# Substitutions in a minibinder against a PIN domain-containing protein

The target is a PIN domain-containing protein from Candidatus Uhrbacteria.

Target sequence: MEENGKAFVVDASYVLAFLLPDEEREGAKDVFIRFIDHEIDFYSIPLLPFEVVNGLRMAIIRKRHDEQTTGKFLEDFLRLRIPLQEVSMEEVFAVSRAEGITVYDAAYLALARQRNAPLLSFDTHLRKFAVS

Starting minibinder: MSEEEFREARERLREYEERLRRLRRIGRESDDPEELRIASNQMIVLMVAIKVEVRELRGTEIGREFRALLEEAKAVFRRYFAQ

The predicted pose of the binder on its target:
């Protein structure tokens, strides 16, 4: 009896690449298809929704999408209901210092390490820690 | 499940059915690669949303309707978008 799929920590860059057609990345679709087929699950940190919403705001500012279309992407994001998990602030601080990245980026990596789960990210500062 | 929760779920079901019909039509009829690429993305987003409904509404009559819609959406995706 299979109880759970493999858990992945996902950051905002990965979620935005999924939601926004003009940010499509090879492989991201396949990962979400595996979620549909119950092979994997996603988790993230409480910062995720703030970063996703900011990414959507930037898409409006840069005139990549209008407000109506962006509102639909926000609805789609909220309907993903990605579980948000706490991460040790002591670990976030330690990871940030050890890897030379911001505490915001470190929070995703710290959760991935805390849960012994792979990280999904397209962010330049996190990609070297992420799985393909 | 409250009466309001059921009404809201039924409204989402109708919305997803409409989205699926539009995307199926694009998959069947479009010869524009960019339109097809966007529709493929929107199909996966839709299937993920329906999958979440199936999980959240497990054990309910309307959850069974969402599960049926998910299977239909997966068949549409395989037929028109899995290239």
């Amino acid at each position: 009896m299979e109880e759970n799929g493999k858990a992945f920590v996902v950051d905002a860059s990965y979620v935005l690449a999924f939601l926004l057609p003009d940010e499509e990345r090879e492989g991201a679709k396949d990962v979400f298809i595996r979620f549909i087929d119950h092979e994997i699950d996603f988790y993230s940190i409480p910062l995720l929704p703030f970063e996703v919403v900011n990414g959507l705001r930037m898409a409006i500012i840069r005139k990549r999408h209008d407000e109506q279309t962006t509102g639909k992407f926000l609805e789609d994001f909220l309907r993903l209901r990605i579980p948000l998990q706490e991460v040790s602030m002591e670990e976030v601080f330690a990871v940030s210092r050890a890897e030379g990245i911001t505490v915001y980026d470190a929070a995703y990596l710290a959760l991935a390490r805390q849960r012994n789960a792979p990280l999904l990210s397209f962010d330049t500062h996190l990609r070297k820690f992420a799985v393909s | 499940m409250s009466e309001e929760e059921f009404r809201e779920a039924r409204e989402r079901l109708r919305e997803y059915e409409e989205r699926l019909r539009r995307l199926r039509r694009i998959g069947r009829e479009s010869d524009d690669p960019e339109e097809l690429r966007i529709a493929s993305n929107q199909m996966i987003v839709l299937m993920v949303a329906i999958k979440v409904e199936v999980r959240e509404l497990r054990g309910t009559e309307i959850g069974r309707e969402f599960r049926a819609l998910l299977e239909e959406a997966k068949a549409v995706f395989r037929r028109y978008f899995a290239q």

All structures and binding effects described here are computed predictions, which only experiments could confirm.

## Trial 1: V52N

The predicted effect of V52N on the starting design is strongly negative. Val52, in the binder's second helix, rests against the target's Phe35, Leu80 and Arg81. Asparagine trades that packing for a hydrogen bond to the backbone of Leu80. Binder Val48 also loses target Phe18, while binder Lys74 picks up target Ile36.

A hydrogen bond probably cannot repay the cost of moving an amide out of water and into a largely nonpolar patch. The starting design remains the running best.

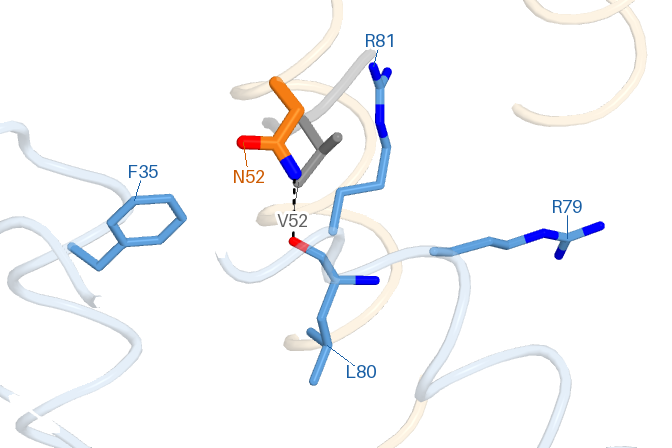
V52N, with the old side chain in gray, the new one in orange, and target Phe35, Arg79, Leu80 and Arg81 in blue. In every panel, a dashed line is a polar contact in that particular model; the text goes by what most predictions agree on, which may be fewer bonds.

## Trial 2: V45A

V45A is far inferior to the running best by the score. In helix 2, Val45 touches both Phe18 and Asp76 of the target. Alanine reaches only Phe18, and binder Asn41 loses its hydrogen bond to that residue's backbone. Removing valine's methyl groups may loosen the fit enough to disturb the neighboring helical turn, and Val45 stays.

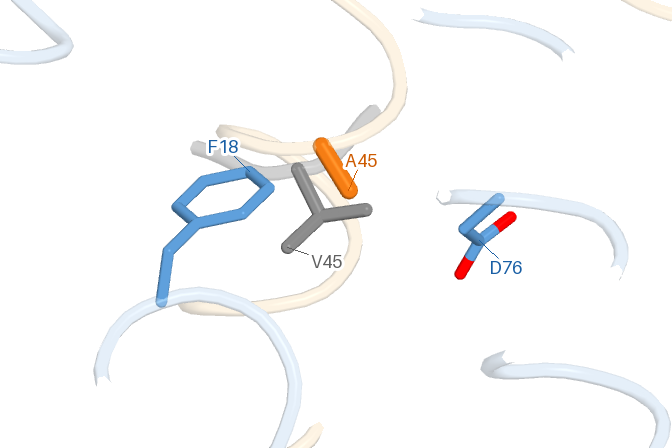
V45A beside target Phe18 and Asp76.

## Trial 3: V48F

With V48F, the predicted effect is negative by a wide margin. Val48, on helix 2, nestles among the target's Phe18, Phe32, Phe35, Ile36 and Leu80. Phenylalanine keeps Phe32 and Leu80 and reaches target Phe42, but gives up the rest. Binder Ile44 gains target Phe32, while binder Val52 loses target Phe35.

Both side chains are hydrophobic, so shape is the likely problem: a large, flat ring seems unable to sit where compact valine does. The substitution is dropped.

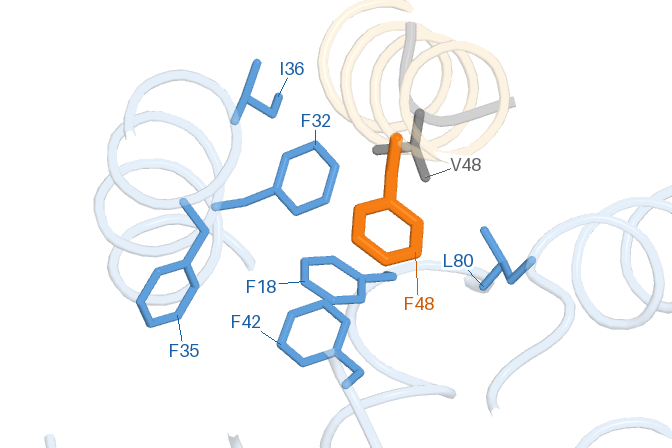
V48F among target Phe18, Phe32, Phe35, Ile36, Phe42 and Leu80.

## Trial 4: R55Y

By the score, R55Y is markedly inferior. Arg55, late in helix 2, only grazes the target's Phe35, Leu80 and Arg81. The tyrosine variant cannot be placed reliably on the target, so contacts do not explain the loss. The running best is unchanged.

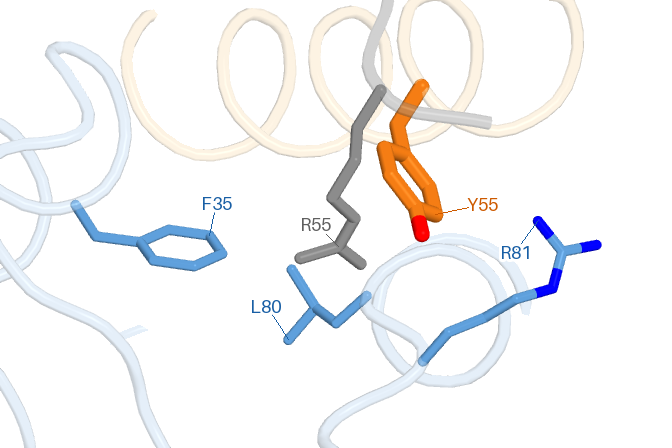
R55Y with target Phe35, Leu80 and Arg81.

## Trial 5: N41H

N41H has a strongly positive predicted effect. Asn41, in helix 2, hydrogen-bonds to the backbone of target Phe18 and lies against target Lys29. Histidine keeps that bond, adds one to the backbone of target Leu19, and leans on target Pro21 instead of Lys29. Elsewhere, binder Lys51 gains a hydrogen bond to the backbone of target Phe35, and binder Lys74 meets target Ile36. The binder's Ile38 and Ile44 lose target Pro21 and Phe18, respectively.

Histidine plausibly suits this spot because its ring offers both nitrogens for bonding to exposed backbone and a flat face for packing against proline. N41H is carried forward in the new running best.

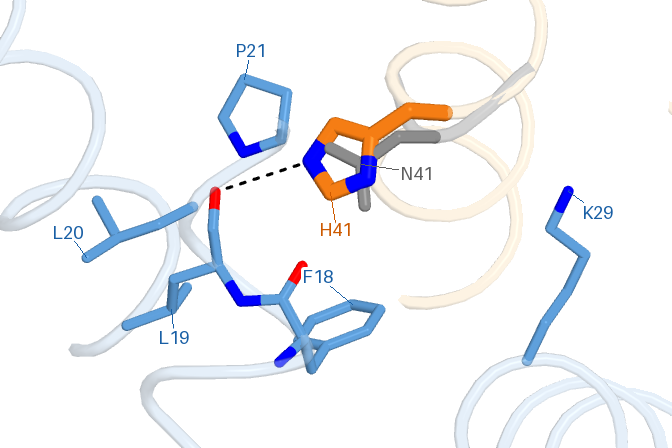
N41H near target Phe18, Leu19, Leu20, Pro21 and Lys29.

## Trial 6: S40N

The predicted effect of S40N is neutral. Serine and asparagine alike only brush target Lys29 from this helix 2 position, which suggests that neither contributes much. A salt bridge appears between binder Glu56 and target Arg81 without a clear benefit, and Ser40 is retained.

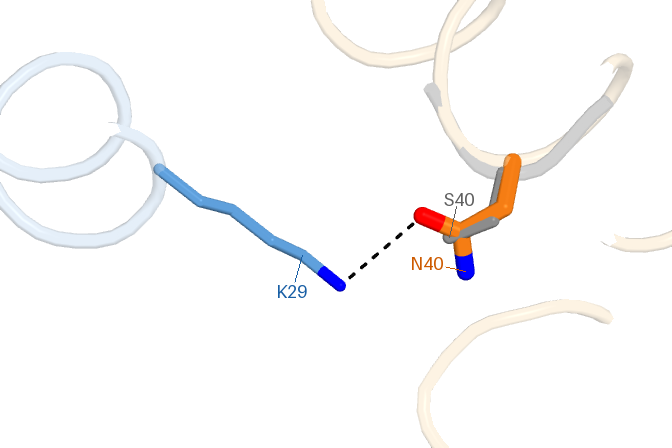
S40N next to target Lys29.

## Trial 7: V48L and K74Y

Together, V48L and K74Y are far inferior by the score. In the running best, Val48 fits against the target's Phe18, Phe32, Phe35 and Ile36. Lys74, on binder helix 3, touches target Ile36 and forms a salt bridge with target Asp37.

The modelled complex of the variant is too uncertain to read new contacts from. Leucine may crowd the valine site, and tyrosine lacks the charge needed for the salt bridge, but the blame cannot be assigned to either. Neither is kept.

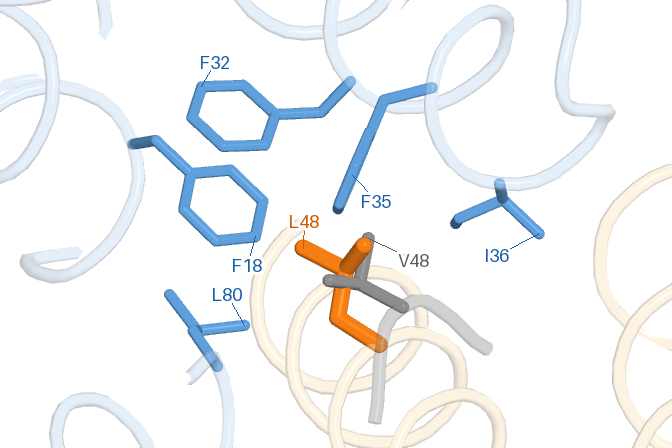
V48L amid target Phe18, Phe32, Phe35, Ile36 and Leu80.

## Trial 8: K51R and E56A

The design with K51R and E56A is superior to the running best by the score. Both positions lie in helix 2. Lys51 lies along the target's Phe35, Ile36 and His38, hydrogen-bonding to His38 and the Phe35 backbone. Arginine preserves all this and adds a hydrogen bond to the backbone of target Ile40 and a salt bridge with target Asp41. Binder position 56 hardly touches target Arg81 as either glutamate or alanine.

Nearby, binder Glu53 now pairs with target Arg81, binder Val54 meets target His38, and binder Arg55 bonds to the backbone of target Glu3. Arginine's broad guanidinium group can engage more partners than lysine's amine, an appealing explanation, although neither substitution is tested alone. Both enter the running best.

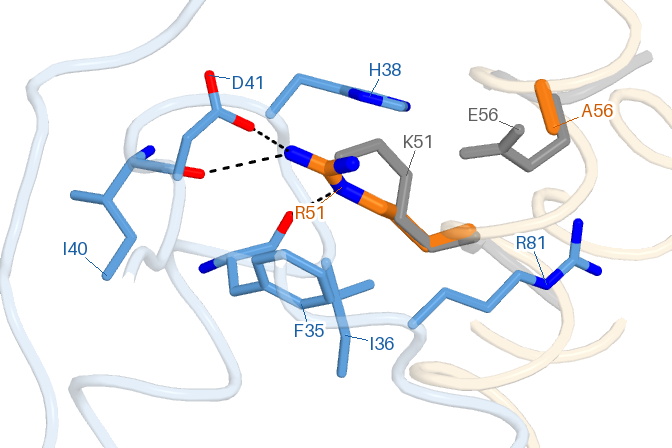
K51R and E56A with target Phe35, Ile36, His38, Ile40, Asp41 and Arg81.

## Trial 9: A49L

For A49L, the predicted effect is positive. Ala49, in helix 2, makes no lasting contact with the target, whereas leucine reaches its Asp76, Arg79 and Leu80. Leucine probably fills unused space, and even charged residues offer carbon atoms to pack against.

The surroundings adjust too. Binder Arg12 and His41 gain packing with target Arg79 and Phe18, respectively, and binder Arg37 forms a salt bridge with target Glu24. In exchange, His41 loses its bond to target Leu19, binder Val48 loses target Leu80, and binder Val52 loses target Arg81. A49L joins N41H, K51R and E56A in the running best.

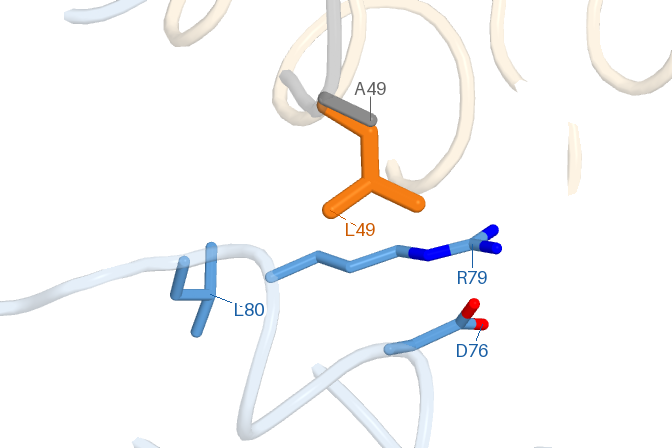
A49L beside target Asp76, Arg79 and Leu80.

## Trial 10: R55K and R58A

Combining R55K with R58A leaves the design about level by the score. In the running best, Arg55 forms a salt bridge with target Asp41, and Arg58, in the loop after helix 2, forms one with target Glu3. Lys55 keeps its bridge and adds a hydrogen bond to target Asn4, while Ala58 loses its bridge and merely skims target Glu2. Binder Tyr16 also loses target Arg79. These changes may cancel or may each be small, and the pair is not adopted.

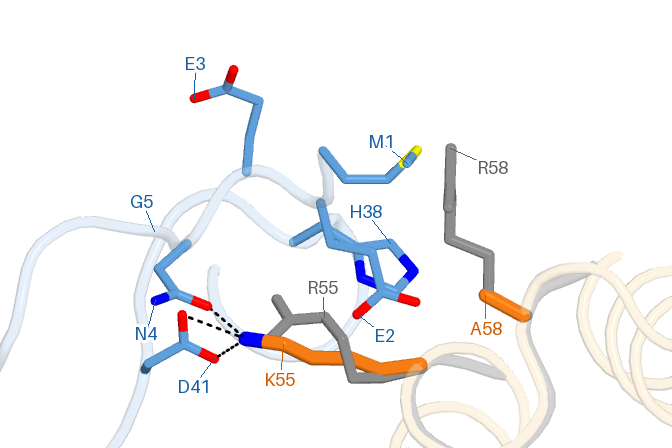
R55K and R58A with target residues including Glu2, Glu3, Asn4 and Asp41.

## Trial 11: R58L

R58L has essentially no predicted effect. Leucine gives up the binder loop's salt bridge with target Glu3 and finds no stable partner, and binder Tyr16 again parts from target Arg79. A bridge between two loops may be worth little, since exposed charges are already well solvated by water. The running best stands.

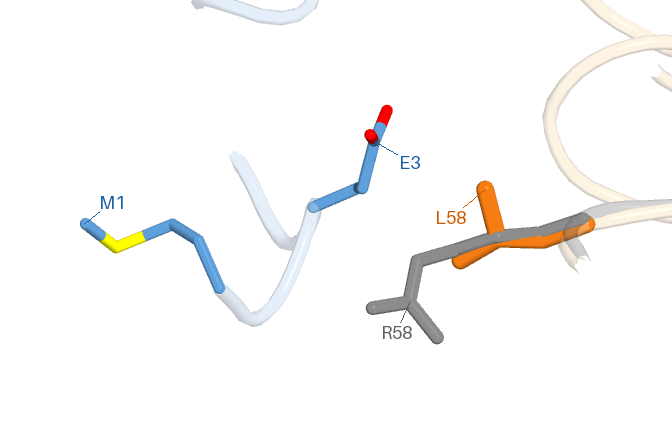
R58L near target Met1 and Glu3.

## Trial 12: R58A

On its own, R58A is comparable to the running best by the score. Alanine removes the bridge to target Glu3 without making a lasting contact or changing others. This is cleaner evidence that the bridge contributes little, but with no gain, Arg58 stays.

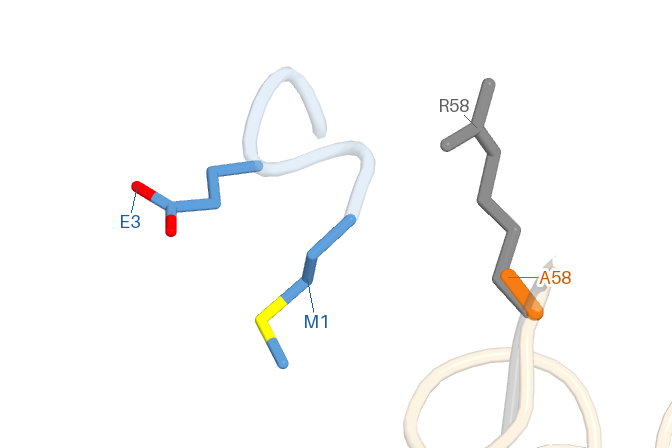
R58A near target Met1 and Glu3.

## Trial 13: F77M

The predicted effect is negligible for F77M, in helix 3. Phe77 contacts target Ile33 in the starting design, but in the running best it only grazes target Lys29, as does methionine. Binder Val45 loses target Asp76 at no evident cost, which suggests that losing this contact alone does not explain the V45A result. Phe77 is retained.

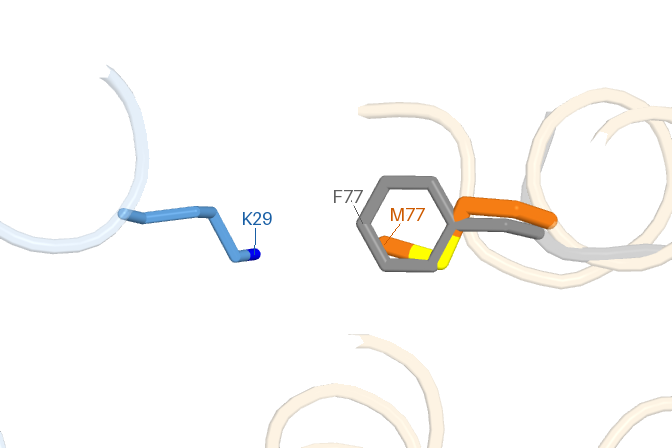
F77M beside target Lys29.

## Trial 14: S40D

S40D is neither superior nor inferior by the score. Aspartate turns serine's marginal contact with target Lys29 into a salt bridge, and binder His41 gains a hydrogen bond to target Glu24. However, binder Arg37 loses its bridge to Glu24, and binder Tyr16 loses target Arg79. One charge pair seems simply to be exchanged for another, and the substitution is set aside.

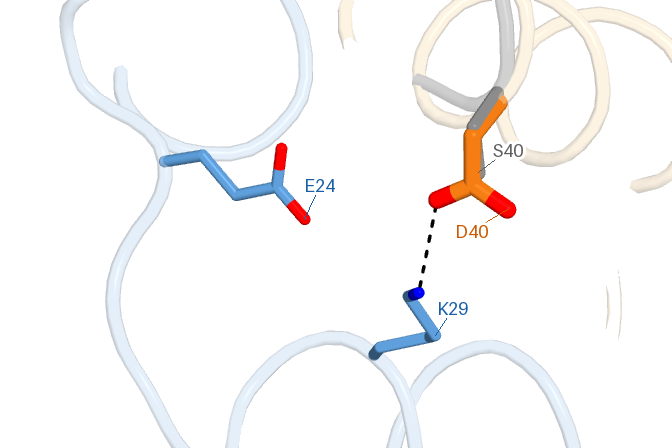
S40D with target Glu24 and Lys29.

## Trial 15: R55K

Taken alone, R55K is neutral in its predicted effect. Lysine maintains the salt bridge with target Asp41 and adds a hydrogen bond to target Asn4, while binder Tyr16 slips off target Arg79. Either positive side chain appears adequate here. That would fit the poor result for uncharged tyrosine, although R55Y is made in an earlier design that lacks this bridge. Arg55 remains.

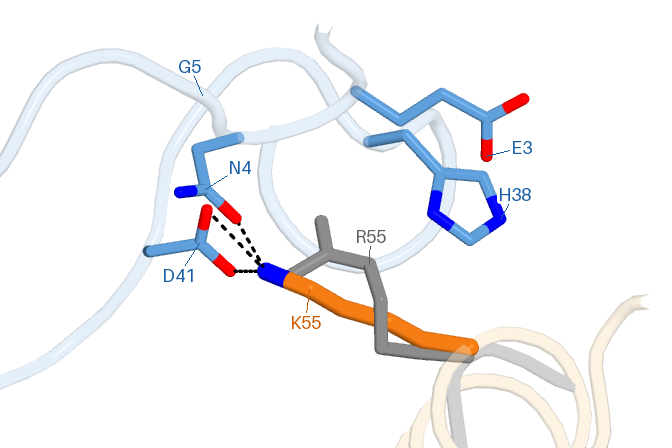
R55K with target Glu3, Asn4, Gly5, His38 and Asp41.

## Trial 16: R58W

By the score, R58W roughly ties with the running best. Tryptophan forfeits the bridge to target Glu3 and settles on no part of the target. Extra hydrophobic bulk presumably helps only where a matching surface is within reach, and it is not carried forward.

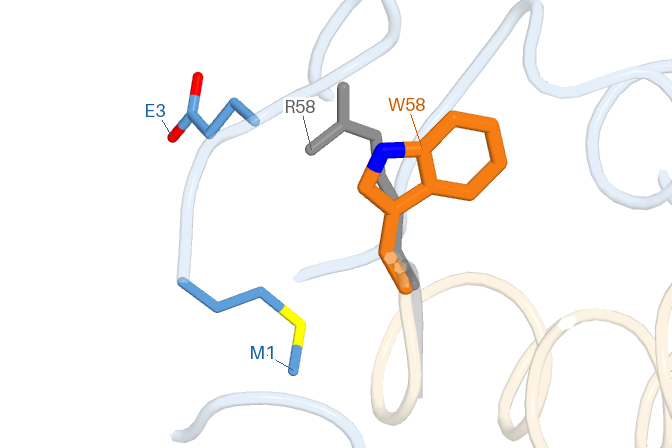
R58W near target Met1 and Glu3.

## Trial 17: R58V

R58V produces no appreciable predicted effect. The short, branched valine cannot pair with target Glu3 as arginine does, and it makes no persistent contact of its own. As with leucine, alanine and tryptophan, this loop position seems indifferent to size and to the loss of charge. The running best is unchanged.

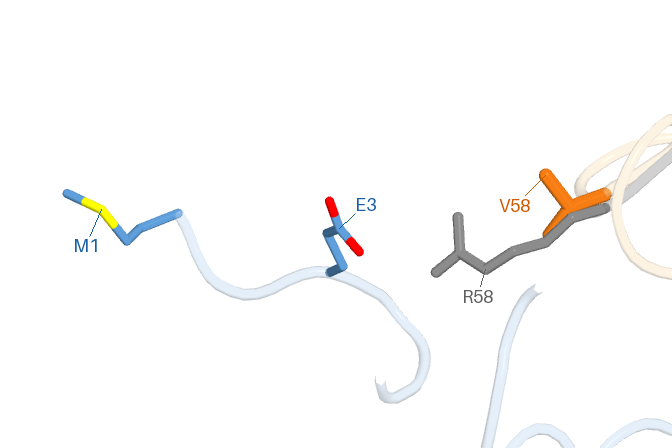
R58V near target Met1 and Glu3.

## The final design

The overall best is the design from trial 9, carrying N41H, A49L, K51R and E56A. It is far superior to the start by the score, and its interface is predicted with confidence.

Final sequence: MSEEEFREARERLREYEERLRRLRRIGRESDDPEELRIASHQMIVLMVLIRVEVRALRGTEIGREFRALLEEAKAVFRRYFAQ

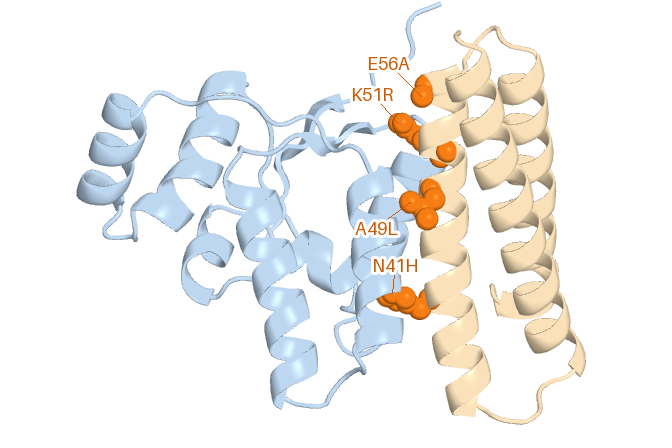
The whole final complex, with the target in pale blue, the binder in pale orange, and the side chains changed by N41H, A49L, K51R and E56A as orange spheres.

## What this target wants from a binder

The predictions favor a helix that lays closely fitting aliphatic side chains on the target's Phe18, Phe32, Phe35, Ile36 and Leu80. Binder Ile44, Val45, Met47, Val48, Leu49 and Val52 form this core. Valine is preferred to the alternatives tried at 45, 48 and 52, whereas 49 has room for leucine.

At either end of the core, they favor side chains that combine packing with hydrogen bonds to the target's backbone. Binder His41 does this around target Phe18 and Pro21. Binder Arg51, introduced together with Ala56, does it around target Phe35 and Ile40 while pairing with target Asp41.

Complementary charges line the rim: binder Glu15, Arg19, Arg37, Glu53, Arg55 and Lys74 face target Arg79, Asp76, Glu24, Arg81, Asp41 and Asp37, respectively, although most of these pairs are not tested directly. Lysine serves as well as arginine at binder position 55, and the substitutions tried at 40, 58 and 77 make little predicted difference.

The predictions argue against shrinking the binder's Val45, placing an aromatic ring at 48, making 52 polar, putting tyrosine at 55, or combining Leu48 with Tyr74. Overall, they reward a well-fitted core more reliably than an extra salt bridge at the edge.